Q: The target is a RelE/ParE family toxin from a type II toxin-antitoxin system of Pseudomonadota, with this sequence: MRIERHPLVRRDLRELARHVAEVSGDLRAAERRLDQVDTLLADILSNPSSGTILGAALPGWRVRHGGAGQKITIVFRFTGTGYRLQIALVAFGGQNWLDATAGRSEAFVQG

The starting binder is this nanobody: EVQLLESGGGEVQPGGSLRLSCAASGFSISTATMSWYRQAPGKQREWVSVITPSGNTRYAESVKGRFTISRDNAKNTLYLQMSSLRAEDTAVYYCAKVDILGDDGGFYWGQGTLVTVKP

Where does it sit?

A: Every structure and binding effect here comes from a computer model, not from measurement. With each chain numbered sequentially, the site spans a target helix from D35 to S46, another bearing V9, R10 and L13, and a strand carrying I3 and R5. The binder's CDR3 lodges I100 among the target's V9, L13, V37, L41 and I87, and rests F107 on I3 and L45. CDR1 and CDR2 line the D35 to S46 helix. Each round mutates the template, meaning the best binder so far.

Q: Does R to Y at position 58 gain or lose affinity compared with the starting template?

A: It loses predicted affinity. R58, in CDR2, forms a salt bridge with the target's D43, whereas the tyrosine variant cannot be placed reliably. Losing the positive charge beside that aspartate is a likely cause.

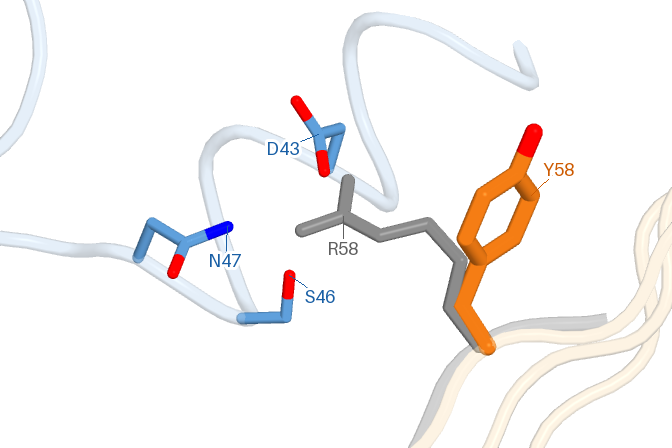
R to Y at position 58, overlaid on the template's pose, with the old side chain gray, the new one orange, and target D43, S46 and N47 blue. These views use one predicted model apiece and draw its polar contacts as dashes; only those that persist from model to model count as bonds in the text.

Q: What is the predicted consequence of G to Y at position 105?

A: Decline. The backbone of G105, in CDR3, hydrogen bonds to that of the target's I3. With tyrosine, no dependable arrangement emerges. Glycine's flexibility and lack of a side chain may be what lets the backbones meet.

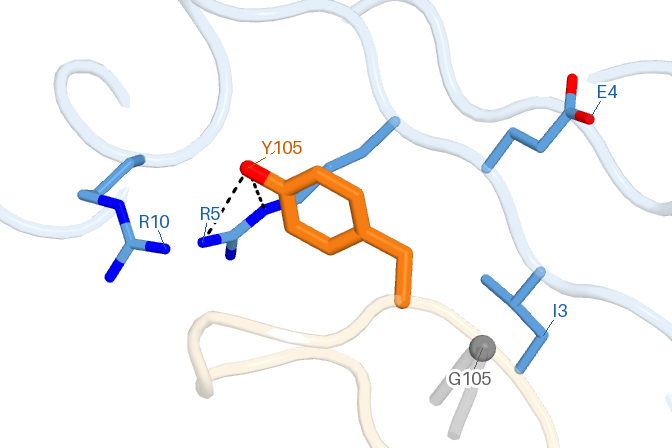
G to Y at position 105, with target I3, E4, R5 and R10.

Q: A quick check on V to L at position 98: gain, loss, or wash?

A: A predicted loss. V98, in CDR3, nestles against the target's L41 and A42, while the leucine variant's placement is uncertain. Both side chains are hydrophobic, so leucine's extra bulk or different shape may be the problem.

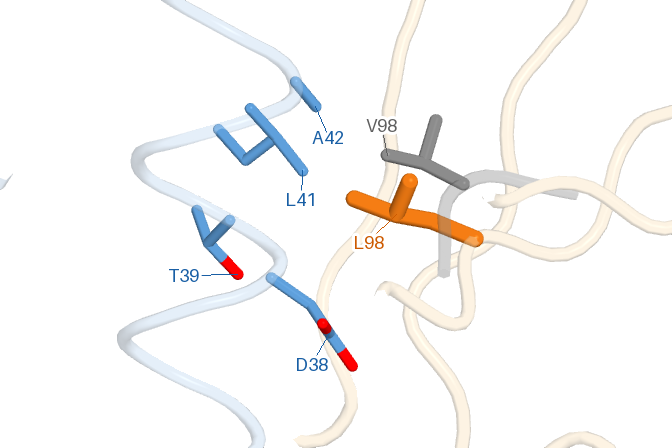
V to L at position 98, with target D38, T39, L41 and A42.

Q: Does T to Y at position 33 favour binding or disfavour it?

A: It disfavours binding in the model. T33, in CDR1, hydrogen bonds to the target's T39, and the variant finds no convincing fit. A large ring probably lacks room so close to the helix.

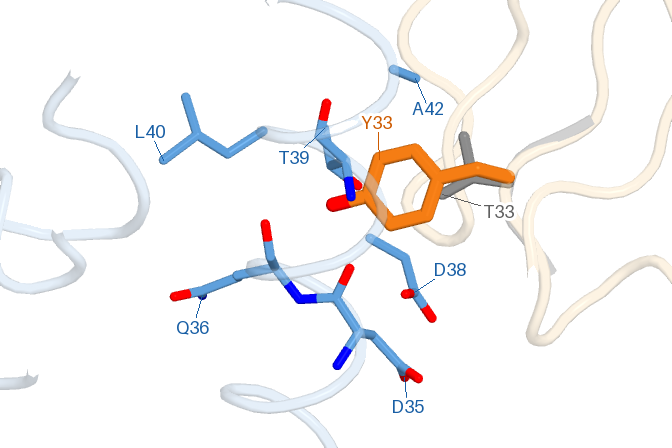
T to Y at position 33, overlaid on the template's pose near target D35, D38, T39 and A42.

Q: Would a variant with L to P at position 101 outcompete the template?

A: No, it is expected to lose. L101, in CDR3, lies against the target's R5, R10 and L13; with proline, the model is unsure how the chains meet. Proline has less reach and constrains the backbone, which could disturb the neighbouring I100 too.

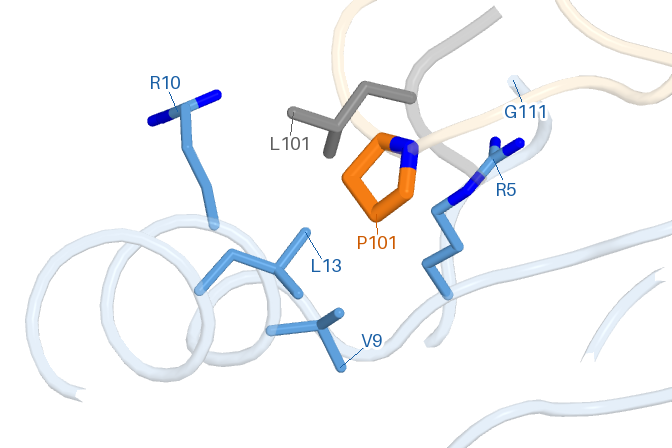
L to P at position 101, with target R5, V9, R10 and L13.

Q: After T to F at position 52, how well does the nanobody bind?

A: Far better than before, by prediction. In CDR2, threonine touches only the target's T39, while phenylalanine covers T39, A42 and D43. Elsewhere, binder T33 gains packing on A42, and binder R45 and R58 gain hydrogen bonds to the backbones of target M1 and D43, respectively. The broad ring seems to fill space along the helix and settle the wider interface. This variant replaces the starting design as the template.

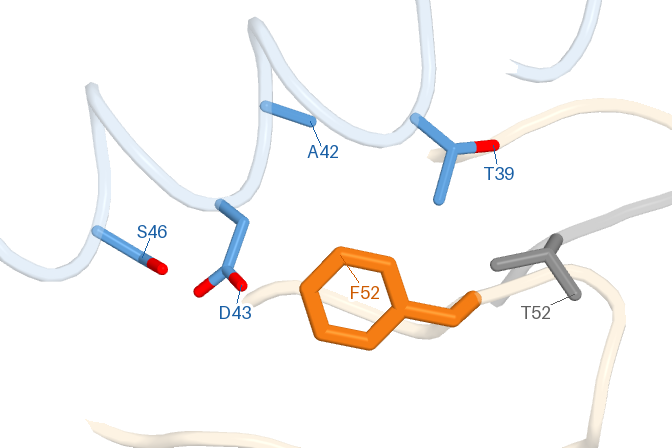
T to F at position 52, with target T39, A42, D43 and S46.

Q: Does R to H at position 58 gain or lose affinity against this new template?

A: It loses a great deal of predicted affinity. Here R58 makes a salt bridge with the target's D43, hydrogen bonds to that residue's backbone, and both touches and hydrogen bonds to S46. The histidine variant has no trustworthy placement. Shorter and mostly uncharged, histidine, like tyrosine, apparently cannot do arginine's job, so R58 stays.

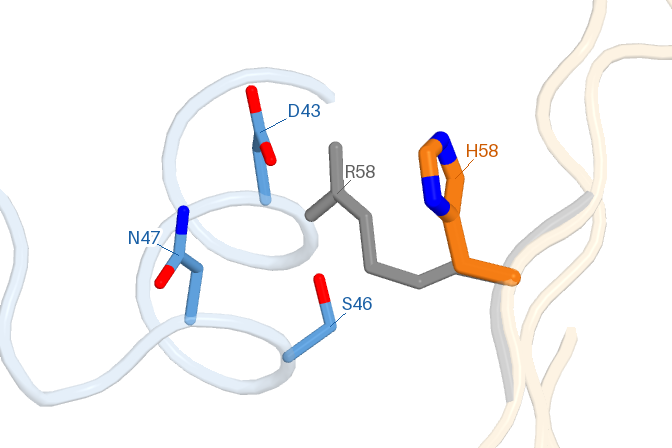
R to H at position 58, overlaid on the template's pose near target D43, S46 and N47.

Q: Briefly, what does G to S at position 102 do to binding?

A: It brings a large predicted improvement. In the template, this CDR3 glycine only grazes the target's R5. Serine makes a backbone hydrogen bond to R5, as glycine does in the starting design. Since the bond uses the backbone, serine may help by steadying the loop. Binder R58 loses its bond to the backbone of target D43, and binder V98 its packing on L45, but S102 joins F52 in the template.

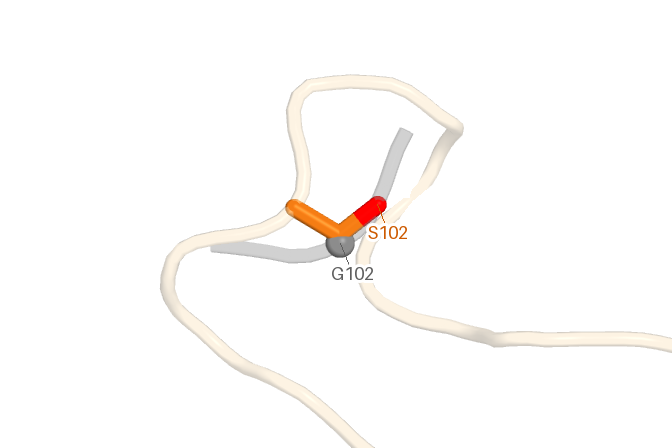
G to S at position 102, with no target residue near enough to draw.

Q: Is D to S at position 99 a gain, a loss, or a wash?

A: A wash in the model. D99, in CDR3, sits near the target's D38, negative beside negative. Serine removes that pairing and hardly touches D38, while binder V98 regains contact with target L45. The repulsion seems to cost little, and the template keeps D99.

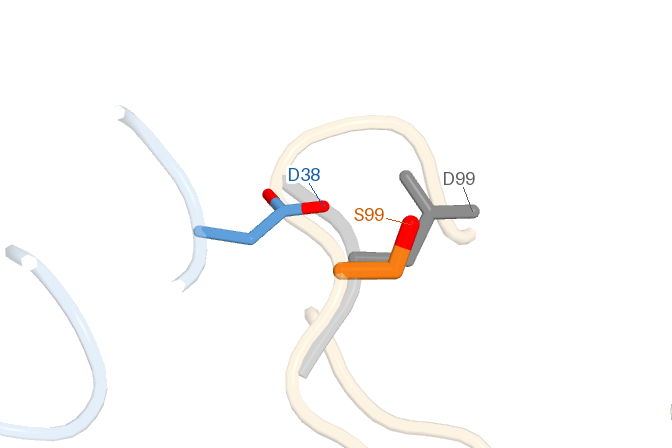
D to S at position 99, with target D38.

Q: Does D to Q at position 103 favour binding or disfavour it?

A: Neither, the prediction suggests. D103, in CDR3, forms salt bridges with the target's R5 and R10, whereas glutamine holds no lasting contact. Such bridges may add little when water competes for the charges. The template is unchanged.

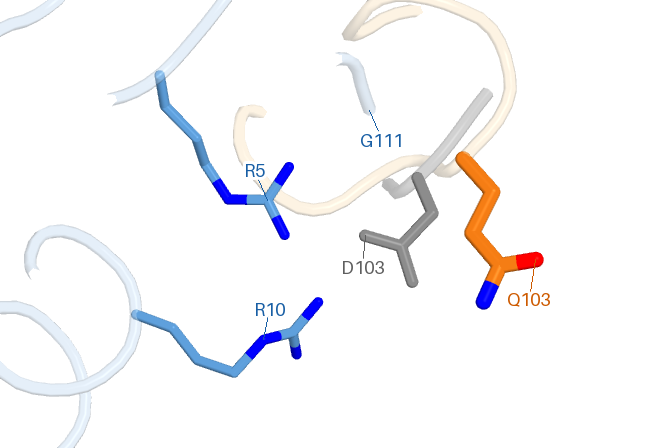
D to Q at position 103, with target R5, R10 and G111.

Q: Would a variant with T to A at position 33 outcompete the template?

A: Yes, it is predicted to. Threonine hydrogen bonds to the target's T39 and touches A42; alanine simply rests against T39. Binder F52 also recovers its packing on A42, which has lapsed in the template. Together with the tyrosine result, this suggests that small size matters more here than a hydrogen bond. A33 is carried forward.

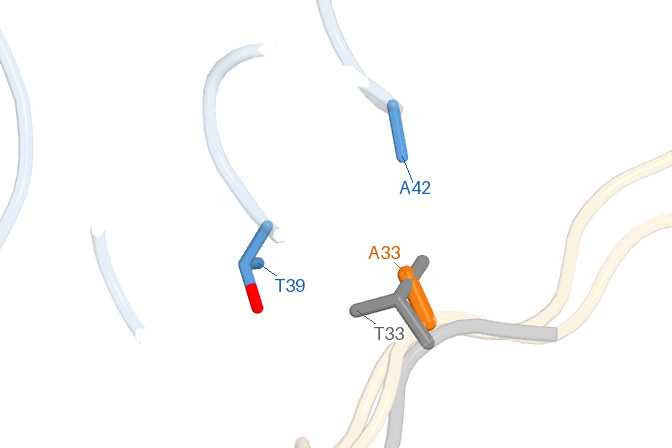
T to A at position 33, with target T39 and A42.

Q: What verdict describes the computed effect of G to D at position 106?

A: Decline. This CDR3 glycine only brushes the target's I3. Aspartate lies against I3 and R5 and forms a salt bridge with R5, while binder D103 gains one with R10. However, binder L101 leaves R10, and binder G105 loses its backbone hydrogen bond with I3. The new charge pairs seem a poor trade for the loop's original fit, so G106 stays.

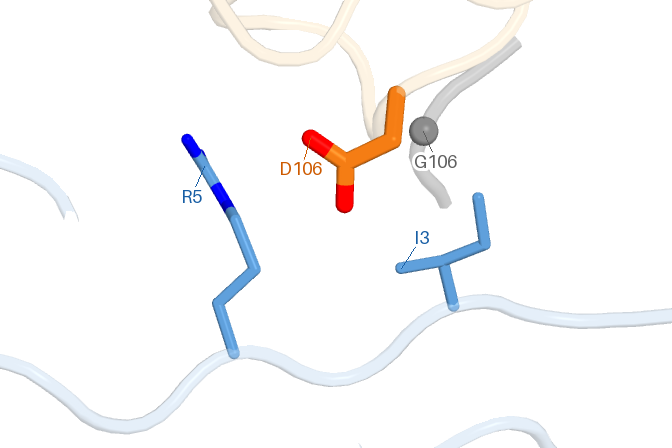
G to D at position 106, with target I3 and R5.

Q: And L to W at position 101: gain, loss, or wash?

A: A predicted wash. Tryptophan keeps leucine's contacts with the target's R10 and L13 and also reaches L34, while binder D103 gains salt bridges with R5 and R10. The position appears to accept a larger hydrophobic side chain, though the contacts do not explain why nothing is gained. The template keeps leucine.

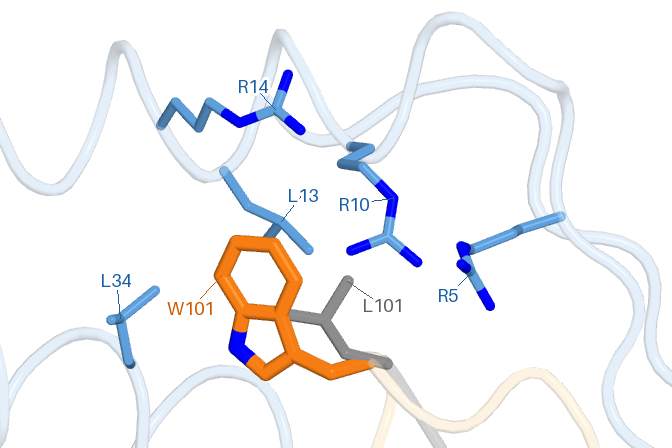
L to W at position 101, with target R5, R10, L13, R14 and L34.

Q: Is binding favoured or disfavoured by D to K at position 99?

A: Neither, it seems from the model. Lysine turns the like-charge pairing with the target's D38 into a salt bridge. With negative, neutral and positive residues all faring alike, charge here probably matters little. D99 stays.

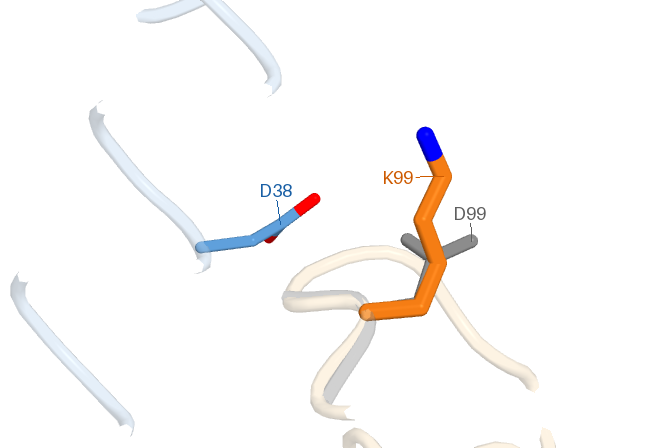
D to K at position 99, with target D38.

Q: Would a variant with V to N at position 98 beat the template to the target?

A: Plausibly not; they are predicted to be evenly matched. Valine touches the target's D38, L41 and A42, and asparagine keeps L41 and A42. Binder Y37 loses contact with target M1, and binder F52 with A42. Given leucine's setback in the starting design, compactness may matter more here than hydrophobicity. Valine is retained.

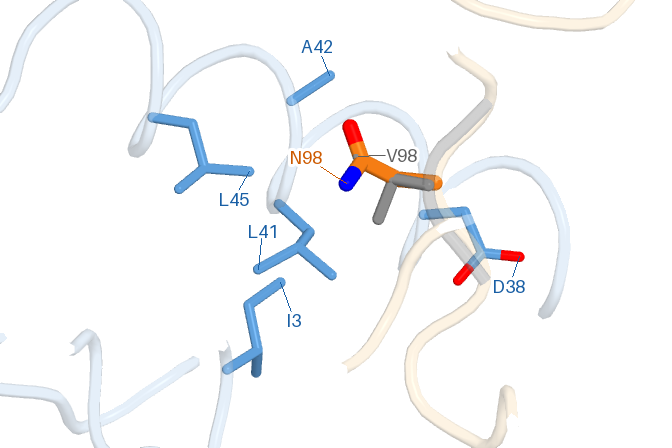
V to N at position 98, with target I3, D38, L41, A42 and L45.

Q: How well does the nanobody bind after T to R at position 31?

A: Probably about as well as before, going by the prediction. T31, in CDR1, scarcely reaches the target's D35. Arginine forms a salt bridge with it, while binder Y37 slips off target M1. The bridge may be too exposed to help, and the mutation is not kept.

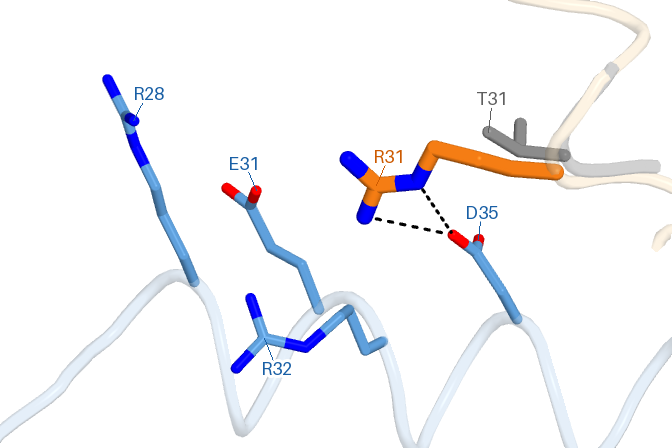
T to R at position 31, with target R28, E31, R32 and D35.

Q: Does F to Y at position 52 gain or lose affinity?

A: Neither; predicted affinity is conserved. Phenylalanine lies on the target's A42 and D43. Tyrosine keeps the packing on D43 and hydrogen bonds to D43 and S46. Binder R58 trades its packing on S46 for a bond to that residue's backbone, and binder Y37 loses target M1. The shared aromatic ring seems to be what counts, and F52 stays.

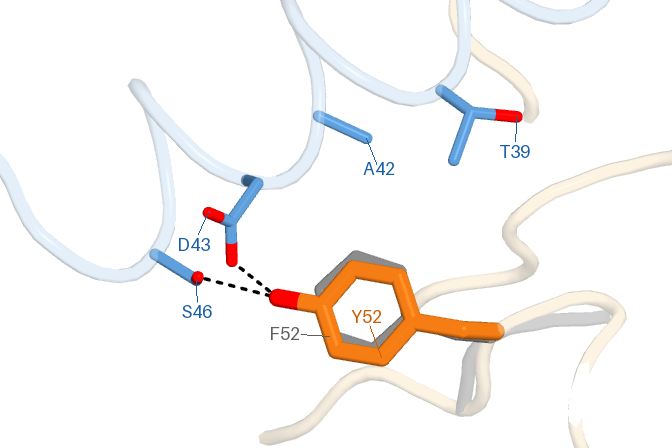
F to Y at position 52, with target T39, A42, D43 and S46.

Q: Which design comes out best overall?

A: The one combining T to F at position 52, G to S at position 102 and T to A at position 33. It is predicted to bind far better than the start, with a confidently modelled interface.

Its sequence is: EVQLLESGGGEVQPGGSLRLSCAASGFSISTAAMSWYRQAPGKQREWVSVIFPSGNTRYAESVKGRFTISRDNAKNTLYLQMSSLRAEDTAVYYCAKVDILSDDGGFYWGQGTLVTVKP

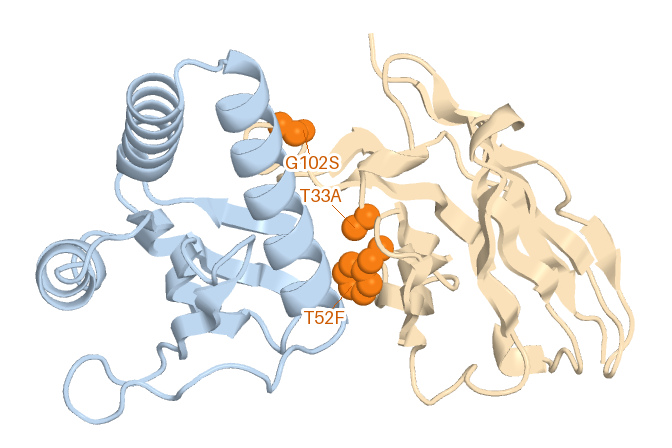
The whole final complex, with the target pale blue, the binder pale orange, and side chains that differ from the start as orange spheres.

Q: What does this target want from a binder?

A: Along the target helix bearing T39, A42, D43 and S46, the predictions favour a small residue at binder position 33, an aromatic ring at 52, arginine at 58 and a compact side chain at 98. Further along CDR3, they favour leucine or tryptophan at 101, serine at 102, and glycines at 105 and 106, where the loop meets the target's strand. Binder I100 and F107 supply hydrophobic packing, with framework contacts from Y37, Q44 and W47, though no mutation tests these.

The predictions argue against tyrosine at 33 or 105, tyrosine or histidine at 58, leucine at 98, proline at 101 and aspartate at 106. New salt bridges from 31 or 99 bring no clear computed benefit, and losing those from 103 has no clear cost. Apart from R58's pairing with target D43, the predictions favour close fit and preserved backbone hydrogen bonds over extra charge pairs.